# Stepwise replacements in an antibody Fv against an acyl carrier protein

The target was an acyl carrier protein from Microbacteriaceae: MTDVLLALKRIISTYSDLPSERVGEASTLAELDVDSIFAVELILEIEQLFGVRLSLDEIVADETLGMLADRIINHS

The starting Fv, with each chain numbered sequentially, was: VH: QVQLQQSGPELVRPGASVKISCKASGYPIEYRPMNWVKQRPGQGLEWIGWILDKLGETKYNEKFKGKATLTVDKSSSTAFMQLSSLTSEDSAVYFCATYRLGRMAYWGQGTTVTVSS VL: DIVMTQAAFSNPVTLGTSASISCRSSKSVVDSNGKTQLYWYLQRPGQSPQLLIYRVSNLESGVPDRFSGSGSGTDFALRISRVEAEDVGVYYCGQLLEYPPTFGTGTKLELK

Here is the predicted structure of the unmutated complex.
Amino acid sequence: MTDVLLALKRIISTYSDLPSERVGEASTLAELDVDSIFAVELILEIEQLFGVRLSLDEIVADETLGMLADRIINHS
Amino acid sequence: QVQLQQSGPELVRPGASVKISCKASGYPIEYRPMNWVKQRPGQGLEWIGWILDKLGETKYNEKFKGKATLTVDKSSSTAFMQLSSLTSEDSAVYFCATYRLGRMAYWGQGTTVTVSS
Amino acid sequence: DIVMTQAAFSNPVTLGTSASISCRSSKSVVDSNGKTQLYWYLQRPGQSPQLLIYRVSNLESGVPDRFSGSGSGTDFALRISRVEAEDVGVYYCGQLLEYPPTFGTGTKLELK
Repeated sequence: MTDVLLALKRIISTYSDLPSERVGEASTLAELDVDSIFAVELILEIEQLFGVRLSLDEIVADETLGMLADRIINHS
Repeated sequence: QVQLQQSGPELVRPGASVKISCKASGYPIEYRPMNWVKQRPGQGLEWIGWILDKLGETKYNEKFKGKATLTVDKSSSTAFMQLSSLTSEDSAVYFCATYRLGRMAYWGQGTTVTVSS
Repeated sequence: DIVMTQAAFSNPVTLGTSASISCRSSKSVVDSNGKTQLYWYLQRPGQSPQLLIYRVSNLESGVPDRFSGSGSGTDFALRISRVEAEDVGVYYCGQLLEYPPTFGTGTKLELK
């Protein structure tokens, strides 16, 4: 829930070197510069944290961080 | 717990090829770019390239195109670098190194390749 | 290619004193998103390189906080506040802004 979104914000902030307040629930993955290489690594980070292995097509550039968090939650 | 274990030293003749390996443990090898780096005395560190198996992508330093070929066997969790047409300039220590979130965080112990003339 | 310039040797230092190692890039290593793609590595004798600092000033996990990084644009420094014997080795800066990634030729830290 909130914990998933917070963890996603931390991963993105660490990768992008942006303060976490600049990484919002409504931010799209494209706006956060999540390219295909980072998307593959993000799948692994999500699995490590939440035990959910997403497929690459479940990392959608036009979706927001909030939508990705919901997808992770609904996977479990 | 991520570890990269490289194959042992190689002594080879000019004109031959050599294939060195890098076994990854602690993560699925196909999900992170595996880099290869050359170190010669006095030359410092030179990046050769990387392979990201999940995307089927490789990237090479132009200097090493035609010299190095990078592959991954995910069933054995092992990355390989083949060096062809060896010369004395290829005598070096070669490292594998894994990217993690944009940085080369994990390094193998190095493989010494010696090309005897 | 971006050339990374380092002096081959630091000034010799006494244990417990501070040391500073400089690095200069031939062009800016700041990407279009404002990230500065400058990295520091230590290679101890007989060992592989160890990442110390990523993106100028971020300390890699497990690295002692006596290490710090600073700089901007093209001029960067690594500082060691209380040099210990285990800090002996060659320090490399590297850039990951452009392909190919490039490294400095290394600065050897020597104890007096």

Every structure and binding outcome below was computed, and nothing was measured.

Step 1. Heavy L52V shortened a CDR-H2 leucine that rested against target I37. The predicted association deteriorated sharply, and the starting design remained the template. No reliable complex emerged, perhaps because valine lacked the reach to cover that hydrophobic spot.

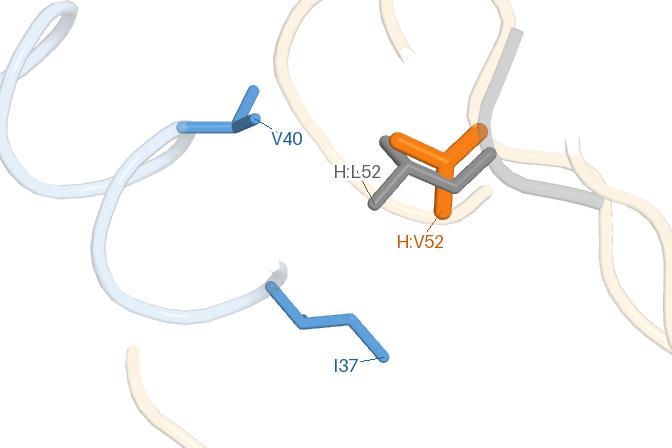
Heavy L52V near target I37 and V40, with the old side chain gray, the new one orange and target residues blue, as in all close-ups. Here and below, any dashes link polar atoms that lie close in one sampled model; only those that persist from model to model count as bonds in the text.

Step 2. Light Y54E replaced a framework tyrosine that grazed target T14. It was expected to weaken binding and was dropped. The glutamate made no lasting contact, while heavy Y27 lost target L44 and light K35 lost target S16. Added negative charge may have suited this acidic target poorly.

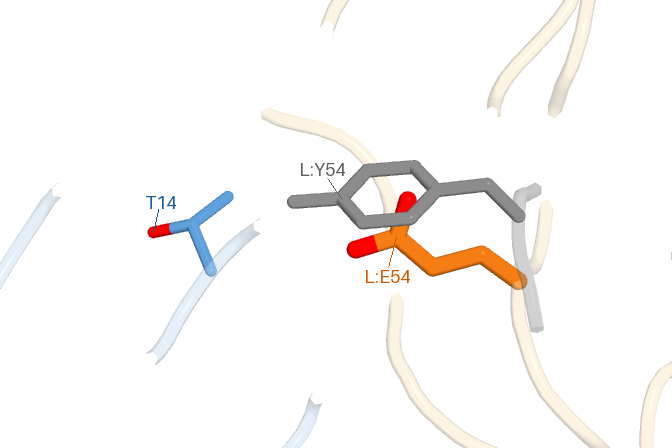
Light Y54E near target T14.

Step 3. Heavy Y99K + heavy G102F + light K35Q came together. The tyrosine had brushed target E41, the glycine had brushed target Y15 and E41, and the lysine had lain against target S16 and D17. The variant was predicted to bind far less avidly and was discarded. Its placement was uncertain, and no single replacement could be blamed.

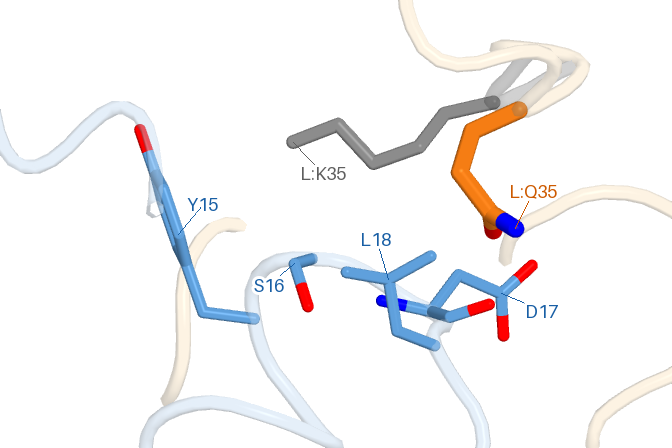
Light K35Q, overlaid on the template's pose, with target Y15, S16, D17 and L18.

Step 4. Heavy Y31V + Y99K + L101M altered CDR-H1 and CDR-H3. Heavy Y31 had covered target V40, I43, L44 and R53, and heavy Y99 had skimmed target E41. Heavy L101 had met target Y15, F38 and E45, with a backbone hydrogen bond to E41. Predicted binding fell far below the template's, with no dependable pose. Losing the broad aromatic ring at heavy 31 was one possible cause.

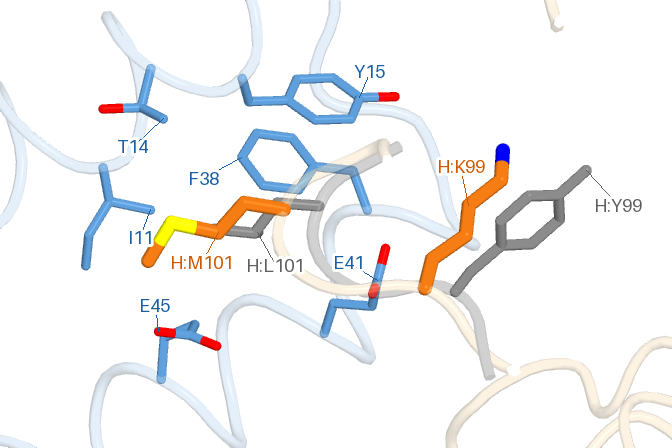
Heavy L101M and Y99K, overlaid on the template's pose, with target I11, T14, Y15, F38, E41 and E45.

Step 5. Heavy P28G + M34T + G102S replaced a proline lying on target L44, a methionine without lasting target contact, and the glycine beside target Y15 and E41. The set was classed as strongly reducing predicted affinity and was dropped. No convincing complex formed. Exchanging proline for glycine might have loosened CDR-H1, but that was not tested alone.

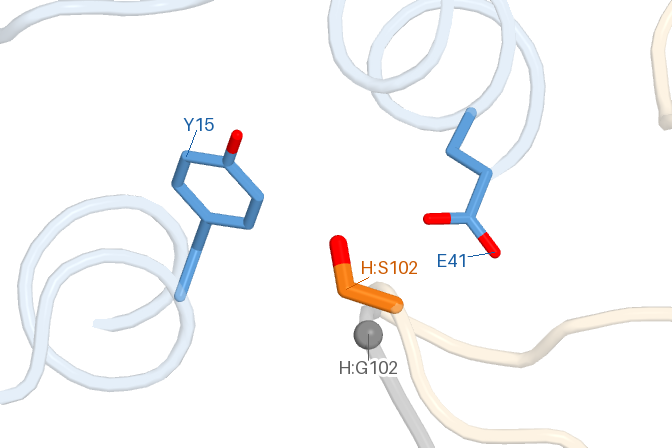
Heavy G102S near target Y15 and E41.

Step 6. Heavy Y31L + heavy L55R + light Y54S changed, respectively, the tyrosine over target V40, I43, L44 and R53, a leucine against target S36, I37 and V40, and the tyrosine near target T14. The computed verdict was a badly impaired binder, so the template stayed. The pose was unresolved. Arginine may have been unwelcome on a largely hydrophobic patch, though the other replacements could also have contributed.

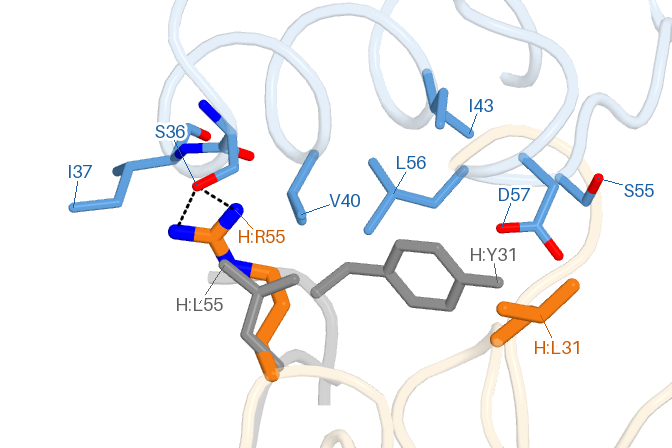
Heavy L55R and Y31L with target S36, I37, V40, I43, S55, L56 and D57.

Step 7. Heavy L55F put an aromatic ring in place of the leucine touching target S36, I37 and V40. The modelled association worsened greatly, and the leucine was kept. No trustworthy pose was found. Since phenylalanine is also hydrophobic, size and shape probably mattered here.

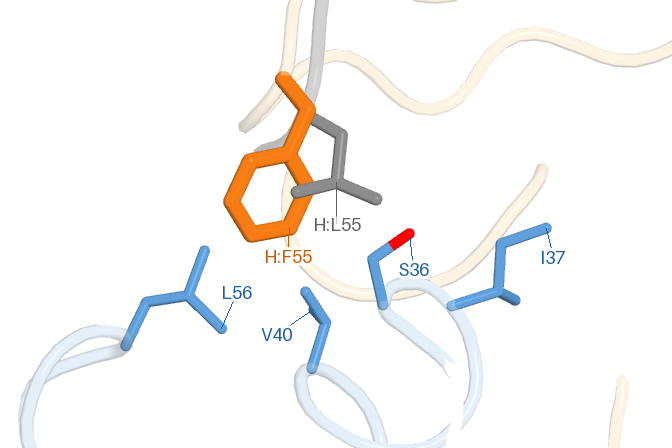
Heavy L55F, overlaid on the template's pose, with target S36, I37, V40 and L56.

Step 8. Heavy Y99T shrank the CDR-H3 tyrosine that skimmed target E41. It was expected to tighten binding, and the variant became the template. Threonine touched E41 just as lightly, so the contacts did not explain the gain. A compact side chain may have let the loop settle better.

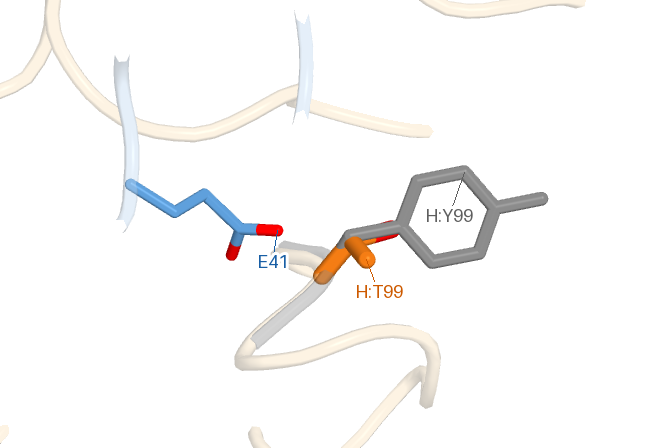
Heavy Y99T near target E41.

Step 9. Heavy L101I moved the branch point of the side chain that met target Y15, F38 and E45. The variant was predicted to bind less avidly and was set aside. Isoleucine kept those contacts and the backbone hydrogen bond to target E41, leaving no obvious explanation. Branching next to the backbone may have fitted this loop less well.

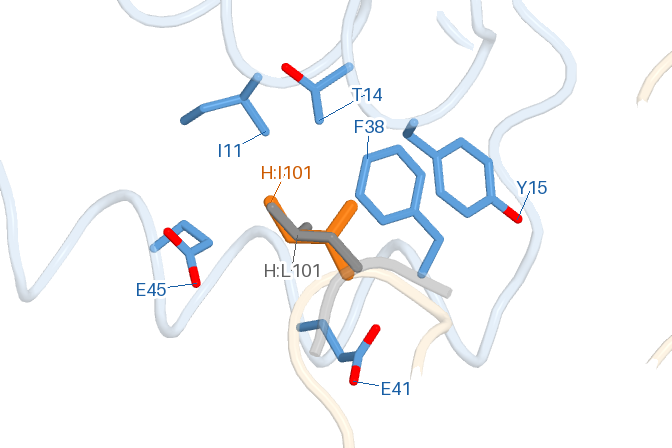
Heavy L101I with target I11, T14, Y15, F38, E41 and E45.

Step 10. Heavy L101V shortened the same leucine, drawing it back from target Y15, F38 and E45. This variant was likely to bind far less avidly than the template and was not kept. It had no credible pose. Valine branches like isoleucine but is smaller, so it probably also left the aromatic patch underfilled.

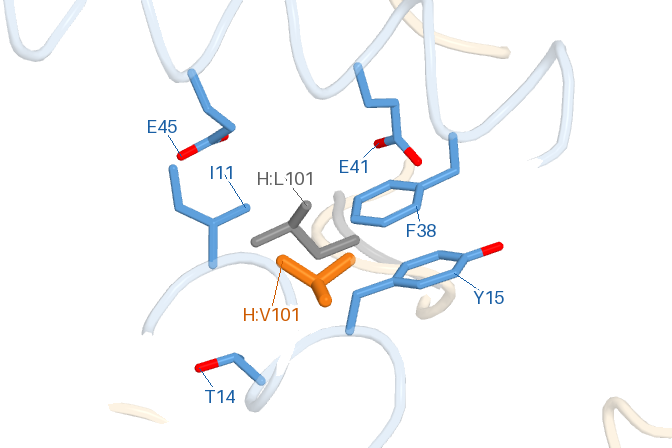
Heavy L101V, overlaid on the template's pose, with target I11, T14, Y15, F38, E41 and E45.

Step 11. Heavy L101I + heavy G102L + light P100R replaced that leucine, the neighbouring glycine that grazed target Y15 and E41, and a CDR-L3 proline without lasting target contact. The set was classed as enhancing predicted affinity and became the template. Heavy I101 now also reached target T14. Heavy L102 lay against target Y15, I37, F38 and E41 and formed a backbone hydrogen bond to E41, while light R100 stayed clear of the target. Heavy T99 gained a hydrogen bond to target E41, and light Y99 gained one to target D35. Heavy R32 lost its salt bridge to target E45 but settled against E41. Fuller hydrophobic coverage was a plausible reason, though no replacement could take sole credit. Compared with step 9, the result showed how much a replacement's value could depend on its companions.

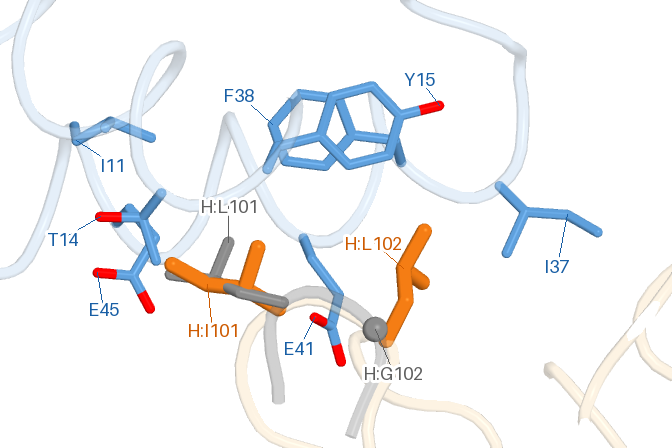
Heavy L101I and G102L with target I11, T14, Y15, I37, F38, E41 and E45.

Step 12. Heavy L52G + heavy T99D + light N33D replaced a leucine on target I37 and V40, the threonine bonded to target E41, and an asparagine against target D33. The predicted verdict was a severely impaired binder, and the set was dropped. No reliable pose remained. Lost hydrophobic contact and new carboxylates facing the target's own could each have contributed.

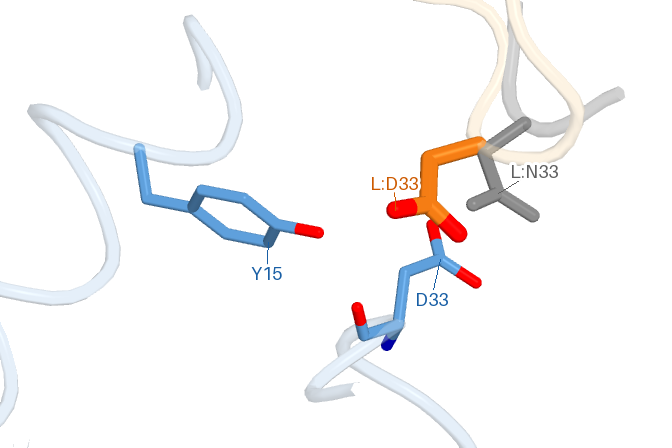
Light N33D, overlaid on the template's pose, with target Y15 and D33.

Step 13. Light P101S replaced a CDR-L3 proline that made no persistent contact with the target. The predicted association improved, and the variant became the template. Serine also stayed clear of the target, and heavy L102 lost its contact with target I37. The contacts did not account for the gain, which may have come indirectly from loop shape.

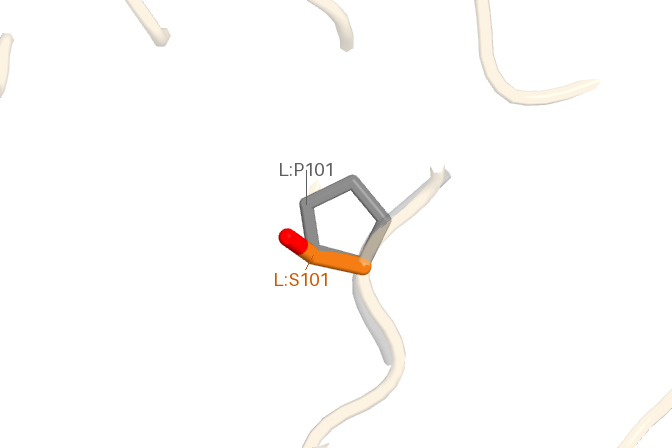
Light P101S, with no target residue close enough to be drawn.

Step 14. Light Y99N replaced a tyrosine that hydrogen-bonded to target D35 and leaned on D35 and I37. Binding was expected to weaken, so the tyrosine stayed. Asparagine only brushed I37, and heavy R32 lost its packing against target E41. The shorter side chain apparently could not supply both a hydrophobic face and a far-reaching hydrogen bond.

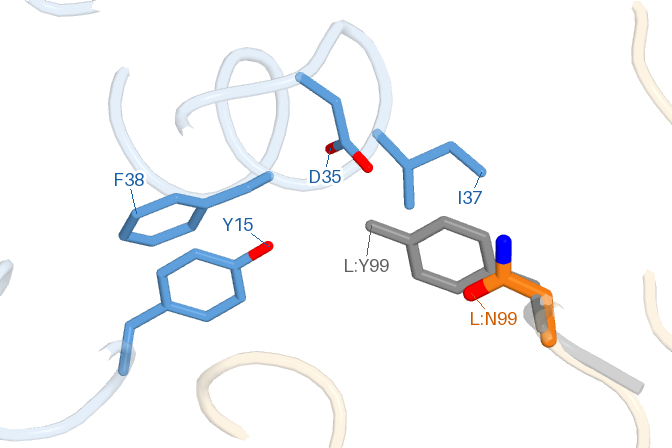
Light Y99N with target Y15, D35, I37 and F38.

Step 15. Light N33L replaced the CDR-L1 asparagine that touched and hydrogen-bonded to target D33. The variant was modelled as binding less avidly and was not adopted. Leucine kept the contact but lost the bond, although heavy R32 regained its salt bridge to target E45. The target's carboxylate probably preferred a hydrogen-bond donor beside it.

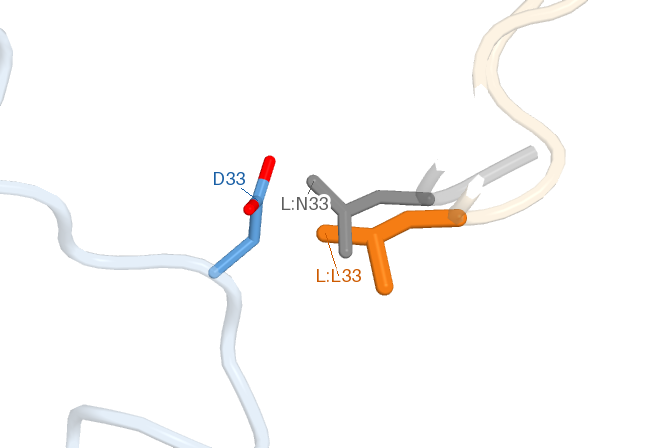
Light N33L near target D33.

Step 16. Heavy K54I + light K35Y + light R55L exchanged basic residues for uncharged ones. Heavy K54 had touched target V40. Light K35 had lain along target Y15 and S16, with a salt bridge to D33. Light R55 had leaned on target Y15 and D17, salt-bridged D17 and hydrogen-bonded to the backbone of T14 and Y15. Expected binding was far below the template's, and the set was discarded. No dependable complex formed, plausibly because the acidic loops lost their partners, though the effects could not be separated.

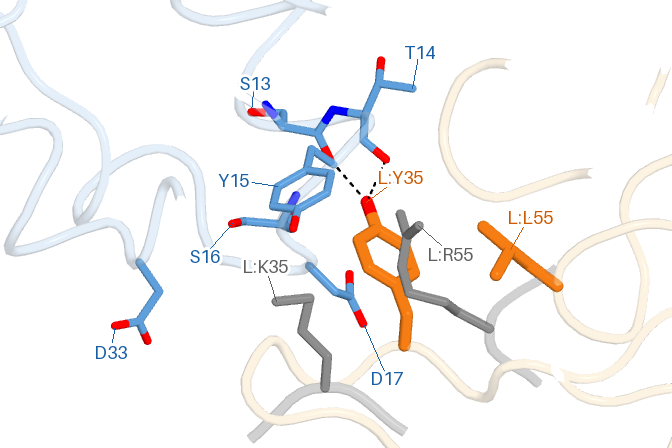
Light K35Y and R55L with target S13, T14, Y15, S16, D17 and D33.

Step 17. Light K35G removed the side chain that ran along target Y15 and S16 and paired with D33. It was classed as greatly reducing predicted affinity, and the lysine was retained. Glycine merely grazed target D17. Both the length and the charge of lysine probably mattered.

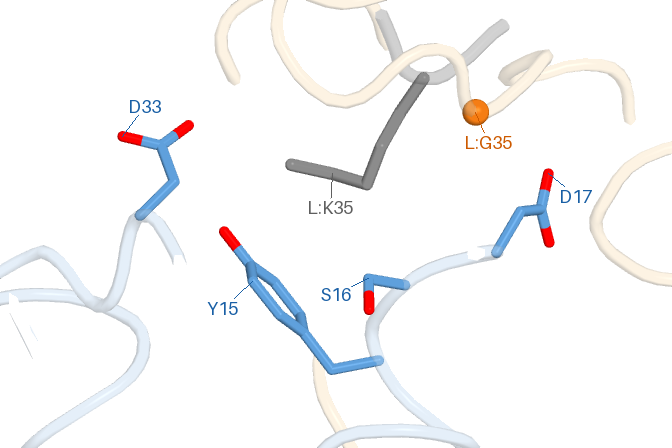
Light K35G with target Y15, S16, D17 and D33.

Step 18. Heavy R100T + light Y54Q + light N58P replaced an arginine salt-bridged to target E45, the tyrosine skimming target T14, and an asparagine hydrogen-bonded to target D17. The computed verdict was a heavily impaired binder, and the template was unchanged. The pose was uncertain. Losing partners for the target's acidic residues was a likely contributor, but no replacement was isolated.

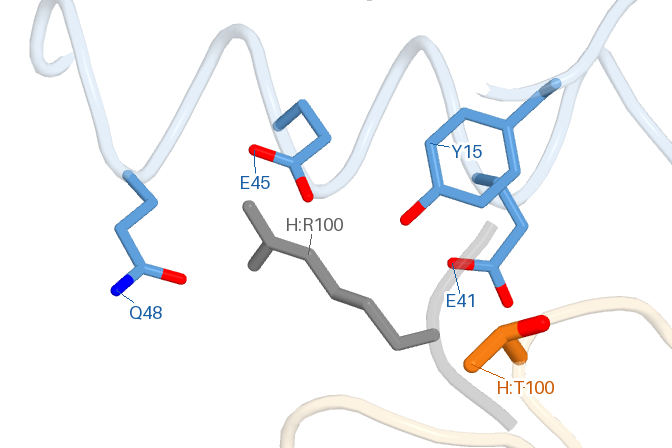
Heavy R100T with target Y15, E41, E45 and Q48.

The best design came from step 13 and carried heavy Y99T + L101I + G102L with light P100R + P101S. It was predicted to bind far better than the start, with a confidently modelled interface.

Its sequence was: VH: QVQLQQSGPELVRPGASVKISCKASGYPIEYRPMNWVKQRPGQGLEWIGWILDKLGETKYNEKFKGKATLTVDKSSSTAFMQLSSLTSEDSAVYFCATTRILRMAYWGQGTTVTVSS VL: DIVMTQAAFSNPVTLGTSASISCRSSKSVVDSNGKTQLYWYLQRPGQSPQLLIYRVSNLESGVPDRFSGSGSGTDFALRISRVEAEDVGVYYCGQLLEYRSTFGTGTKLELK

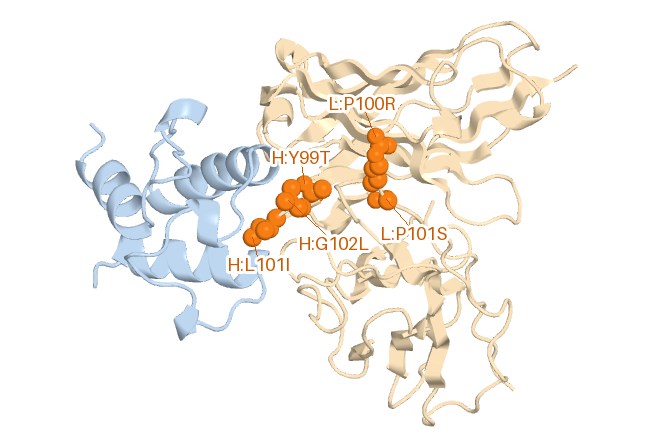
The final complex, with the target pale blue, the binder pale orange and side chains that differ from the start as orange spheres.

Overall, the predictions favored well-fitted hydrophobic side chains on the target's helical face. Leucines at heavy 52 and 55, alongside heavy W50, covered the area around target I37 and V40, while heavy Y31 spanned target V40, I43, L44 and R53. Heavy I101 and L102 covered target Y15 and F38, although isoleucine was favored only together with the other replacements of step 11. A small polar residue, threonine, suited heavy 99 beside target E41.

Around that core, the predictions favored positive charges and hydrogen-bond donors facing the target's acids: heavy R100 at E45, light K35 and N33 at D33, light R55 and N58 at D17, and light Y99 at D35. Serine was preferred to proline at light 101, despite making no lasting contact. The predictions argued against shrinking heavy 52 or 101 to valine, enlarging heavy 55 to phenylalanine, placing an acid at light 54, and stripping away the light chain's partners for the target's aspartates.